Engineer: This site on the large ribosomal subunit protein eL22 mixes aromatic and aliphatic side chains with acidic groups and loop backbone. A binder has to cover the greasy parts without leaving polar groups stranded from water.

The target sequence is: MAPTKKNTKTTLKFTVDCSAPVKDGVFDIASYEKFLKERIKVDGRVGNLGTSVAVTKEGNKMSVSSNIAFSKRYLKYLTKKFLKKHQLRDWMRLIATDKNTYLIKYFNVEADEE

The starting minibinder, 90 residues long, is: GLAEYQQNLRVAATVIAKTAEEVGASKEARRLERILRRVDKISLQEVYDNLETVGEILEELKPKISSKIFRKGEAFIEEFKQLAAEELAQ

Backbone model:
Amino acid sequence: MAPTKKNTKTTLKFTVDCSAPVKDGVFDIASYEKFLKERIKVDGRVGNLGTSVAVTKEGNKMSVSSNIAFSKRYLKYLTKKFLKKHQLRDWMRLIATDKNTYLIKYFNVEADEE
Amino acid sequence: GLAEYQQNLRVAATVIAKTAEEVGASKEARRLERILRRVDKISLQEVYDNLETVGEILEELKPKISSKIFRKGEAFIEEFKQLAAEELAQ
């Protein structure tokens, strides 16, 4: 779900741990940061983060903080698009490791992708 | 540029190496690691040649992996080989 301008009383923070593919040299975390900043929609418009949504690189992890409605699932959606753009989607998936965190993990050879 | 094609090889060799490790094919994984150690130092012709080698290694893994994974890998490698070949032809 794309974020709206209606402020929440609680700041939302979601994290994508990109450590494995970054260490392997196949995932450019700076490009991922730029992609998120350019593609996150606020009020139906991209490039409109203002003070509502912040994208922050923390080593090999990417965090998105939001004062407005922003779903963990929307972050997953955007991340899948980034992986597809860089021809990684067929080989990597996002695993929810806790309430606010996804881990990018290489695809299990015996597991089907959803 | 050349870096783009080197990156394609890096991605292909990496995902096939992870596949090899998961199915216990250590010899195949080590061959791919050797490719990866030099990936930033090779020519475009060498990118193409190493993509062929990655393809050969994928064929060796075929009986140990699902047909879905094999077909994904096969198509992936062929696409990158075609891109390198087109650039070499210029």

How should I read comparisons among its variants?

Analyst: Every structure and outcome here is computed, and none is confirmed by experiment. Each design alters binder residues and is compared with the current lead, the best design so far.

Engineer: What does V15->L, in helix 1 of the binder, do?

Analyst: It is predicted to weaken binding. V15 rests against target W91. Leucine keeps that contact and reaches target Y106, but binder R10 loses target G25 and binder F76 loses target Q87. The extra bulk may disturb the fit elsewhere.

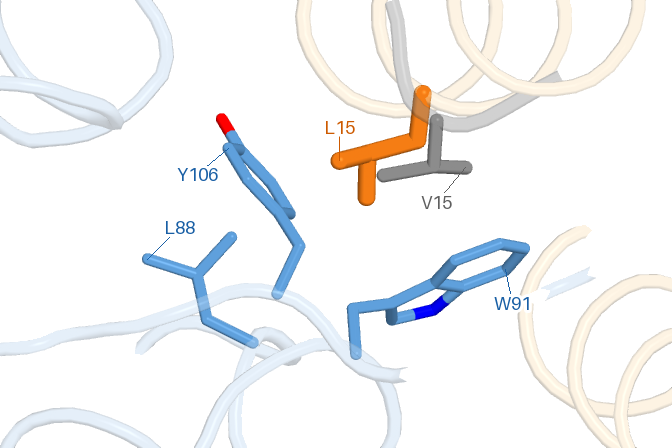
V15->L beside target L88, W91 and Y106, with the old side chain gray, the new one orange and target residues blue. Throughout, dashed lines are the polar contacts of just the one model drawn; a bond that most other predictions lack is treated as absent in the text.

Engineer: And V15->W?

Analyst: That is a large predicted loss. The binder has no reliable modelled placement, so contacts cannot explain it. Plausibly an indole is too big for the space beside target W91.

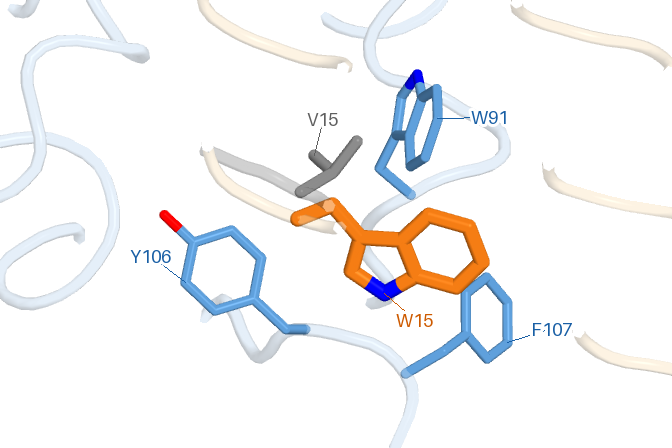
V15->W with target W91, Y106 and F107.

Engineer: How about V15->F?

Analyst: It is expected to hurt, and the placement is again uncertain. All three larger residues trail valine, which suggests limited room at target W91.

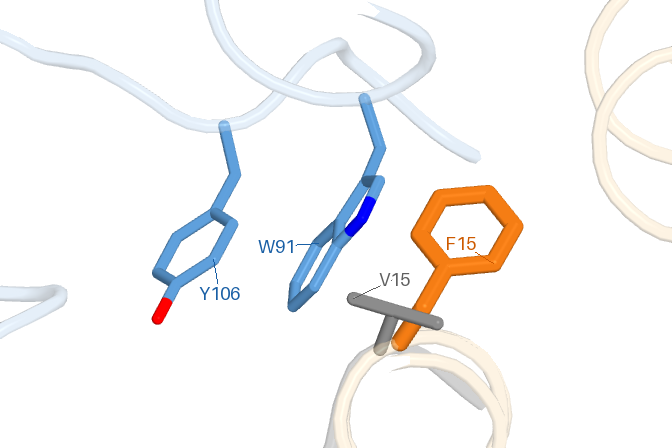
V15->F with target W91 and Y106.

Engineer: One turn along helix 1, what comes of K18->S?

Analyst: It is predicted to impair binding severely. K18 forms a salt bridge with target D24 and lies against target Y106. Serine has neither the charge nor the reach, a likely cause, though this complex is too uncertain to inspect.

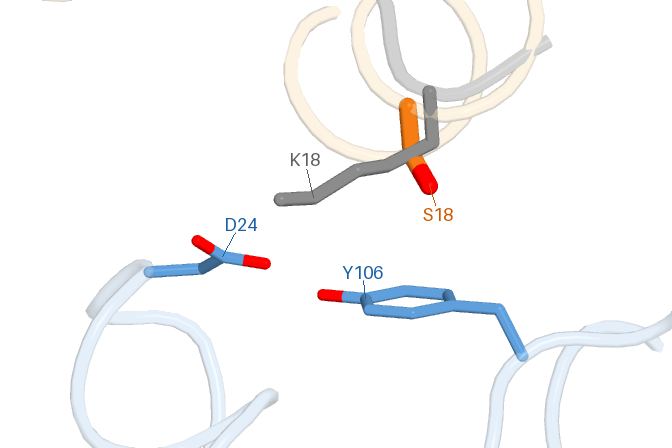
K18->S with target D24 and Y106.

Engineer: What about R10->S and K18->Y together, both in helix 1?

Analyst: That design is far inferior by the score. It replaces the arginine touching target G25 and the lysine paired with target D24. No trustworthy arrangement emerges, and the blame cannot be divided between the changes.

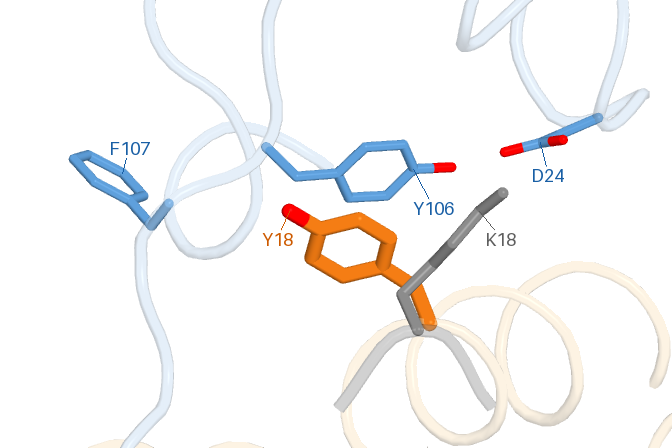
K18->Y with target D24, Y106 and F107.

Engineer: Over in helix 4, how does F76->L fare?

Analyst: It is predicted to strengthen binding greatly, and this design becomes the current lead. Phenylalanine touches target Q87 and W91, while leucine keeps only W91. The contacts alone do not explain the gain, but a smaller aliphatic group may settle against the indole more easily.

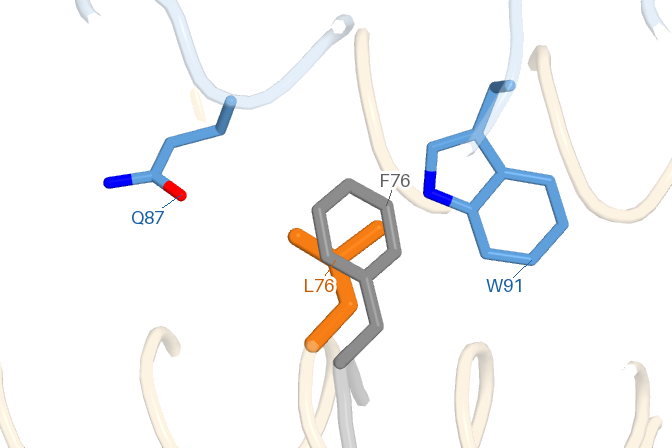
F76->L with target Q87 and W91.

Engineer: With L76 in place, what does T19->I do in helix 1?

Analyst: Predicted binding is about level, so threonine stays. T19 only grazes target W91, whereas isoleucine meets target F107 and V109. However, binder I16 loses target W91, and binder E22 sits near the like charge of target E110. These effects may cancel.

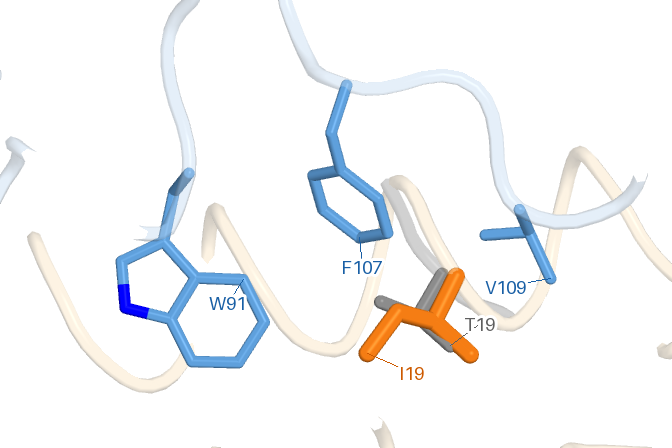
T19->I with target W91, F107 and V109.

Engineer: And K18->F?

Analyst: It is expected to hurt. The ring keeps contact with target Y106 but cannot form the salt bridge to target D24, suggesting that packing alone does not replace the charge.

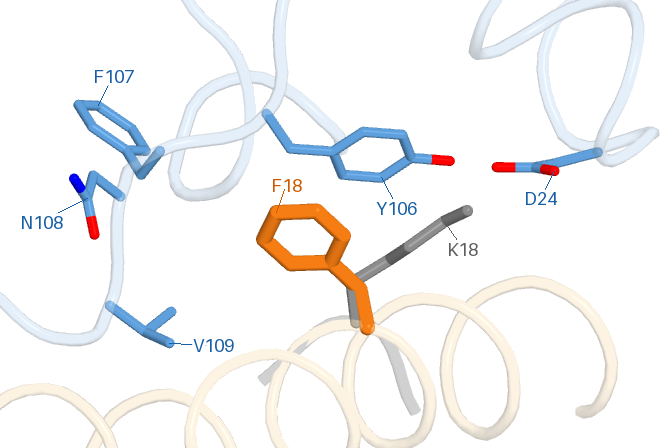
K18->F with target D24, Y106, F107, N108 and V109.

Engineer: What happens with G73->Y, in helix 4?

Analyst: The score hardly moves, and the current lead stands. Glycine scarcely reaches target W91, while tyrosine lies against it and the binder shifts. Binder V11 and A12 gain W91 as I16 loses it, and binder Q7 moves its hydrogen bond from the backbone of target G25 to that of V26. This looks like an even trade.

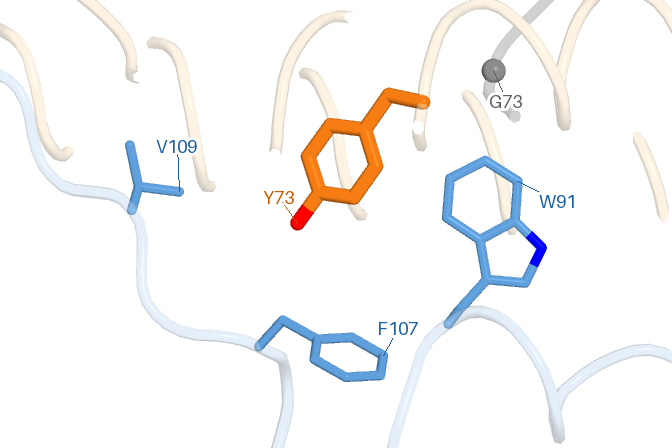
G73->Y with target W91, F107 and V109.

Engineer: Back in helix 1, what about T14->W?

Analyst: It is predicted to weaken binding sharply. T14 sits against target D24, V26 and Y106. Tryptophan keeps these, reaches target M92 and hydrogen-bonds to D24. Yet binder I16, E22 and K72 lose their contacts with target W91, V109 and D90, respectively. The rigid ring may fit locally at the expense of the wider interface.

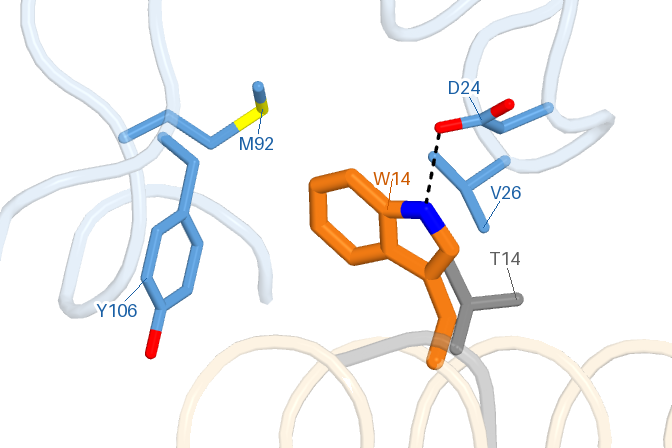
T14->W with target D24, V26, M92 and Y106.

Engineer: How does R10->Y compare with the current lead?

Analyst: It is far inferior by the score. Both residues cover target G25 and V26, and tyrosine adds a hydrogen bond to the backbone of target D24. But binder V11 loses target L88, and binder T14 loses D24. Disturbed packing, or removing a positive charge near an acidic residue, could be responsible.

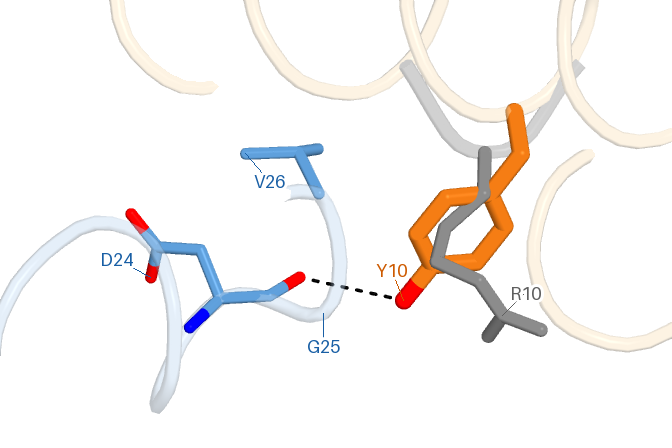
R10->Y with target D24, G25 and V26.

Engineer: What follows from T14->V with E22->Q, both in helix 1?

Analyst: The pair is predicted to improve binding, and both enter the current lead. Valine keeps threonine's contacts with target D24, V26 and Y106, with no hydroxyl to bury. Glutamine keeps glutamate's contacts with target N108 and V109 and adds hydrogen bonds to the backbone of target F107 and V109. Its amide can donate hydrogen bonds, which a carboxylate cannot. Either change, or both, could account for the gain.

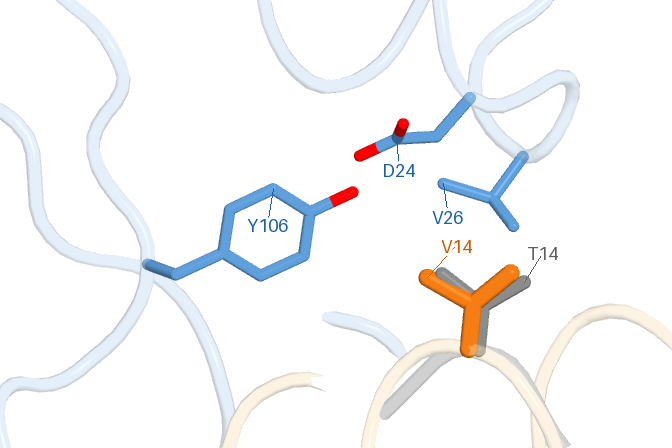
T14->V with target D24, V26 and Y106.

Engineer: And L76->H, in helix 4?

Analyst: That is a predicted loss. Leucine simply leans on target W91, while histidine touches and hydrogen-bonds to target D90 and W91. Meanwhile binder Q7 and R10 lose target G25, and binder V14 loses target Y106. The new bonds may not repay those losses and the burial of a polar ring.

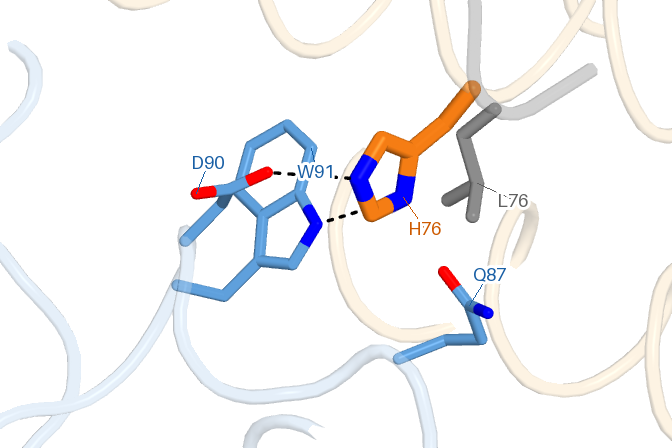
L76->H with target Q87, D90 and W91.

Engineer: What does T19->I do now that V14 and Q22 are present?

Analyst: Here it is expected to help, and it joins the current lead. Threonine only brushes target W91 and V109, whereas isoleucine nestles against the hydrophobic F107 and V109 of the target. With neutral Q22, the earlier like-charge approach to target E110 is absent. That may explain the different outcome, although V14 differs too.

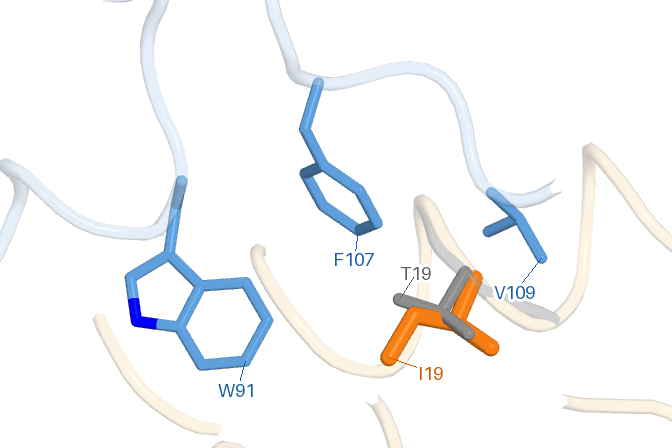
T19->I with target W91, F107 and V109.

Engineer: How about Q7->V in helix 1 with E79->R in helix 4?

Analyst: Predicted binding is essentially unchanged, and neither is kept. Valine gives up the hydrogen bond to the backbone of target G25 and finds no lasting partner. Arginine touches target Q87 where glutamate hydrogen-bonds to it. Either those bonds matter little or the changes offset each other.

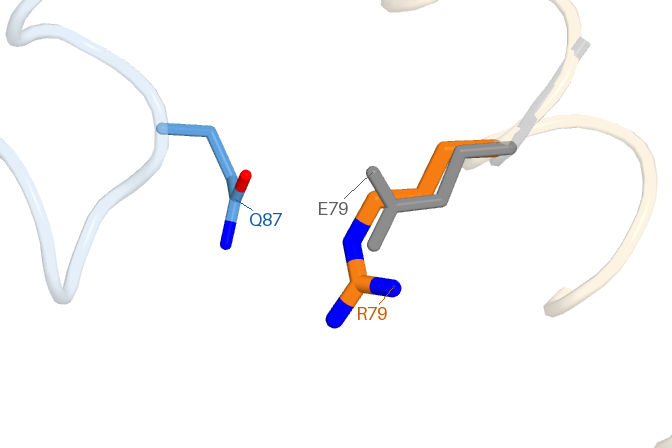
E79->R with target Q87.

Engineer: And L76->I?

Analyst: It roughly ties by the score, so leucine stays. Both isomers contact target W91, consistent with a preference for a medium-sized aliphatic side chain.

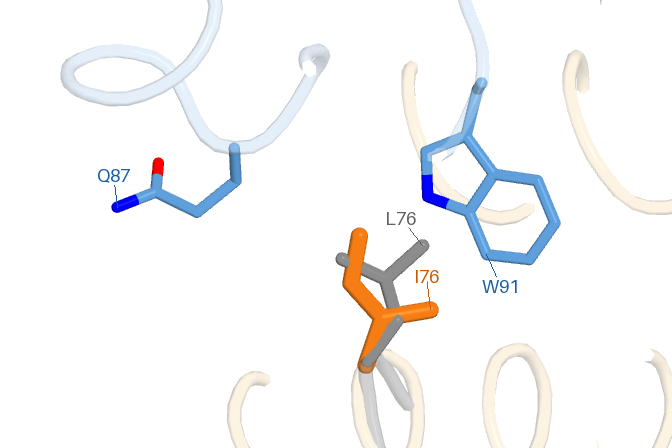
L76->I with target Q87 and W91.

Engineer: What does V14->M do?

Analyst: It is predicted to make little difference, and valine stays. Methionine keeps target D24 and V26 but loses Y106. Its flexible chain may adapt where tryptophan's ring cannot.

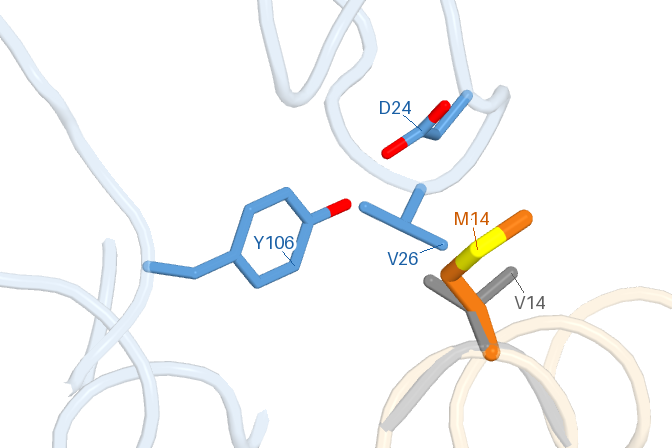
V14->M with target D24, V26 and Y106.

Engineer: Which design comes out best overall?

Analyst: The one carrying T14->V, T19->I, E22->Q and F76->L. It is far superior to the start by the score, and its interface is modelled with confidence.

Its sequence is: GLAEYQQNLRVAAVVIAKIAEQVGASKEARRLERILRRVDKISLQEVYDNLETVGEILEELKPKISSKIFRKGEALIEEFKQLAAEELAQ

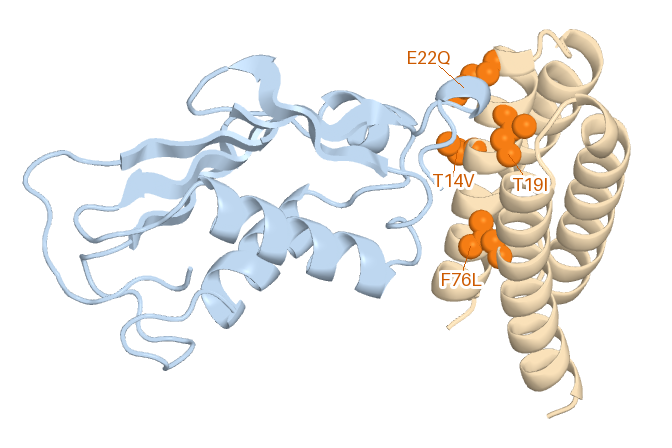
The whole final complex, with the target pale blue, the binder pale orange and side chains that differ from the start as orange spheres.

Engineer: So what does this target want from a binder?

Analyst: The predictions favor modest aliphatic side chains against the target's hydrophobic groups. Target W91 is best met by valine at binder position 15 and leucine or isoleucine at 76. Valine or methionine suits binder position 14, beside target V26. Isoleucine at 19 covers target F107 and V109, with a predicted benefit seen only alongside binder V14 and Q22, whose amide bonds to that loop's backbone. They also favor keeping binder K18 paired with target D24, and binder R10 over target G25 and V26.

They disfavor the aromatic replacements tried at binder positions 10, 14, 15 and 18, extra bulk at 15, loss of the charge at 18, and phenylalanine or histidine at 76. Added contacts at one position are a poor guide when the rest of the interface loses its fit.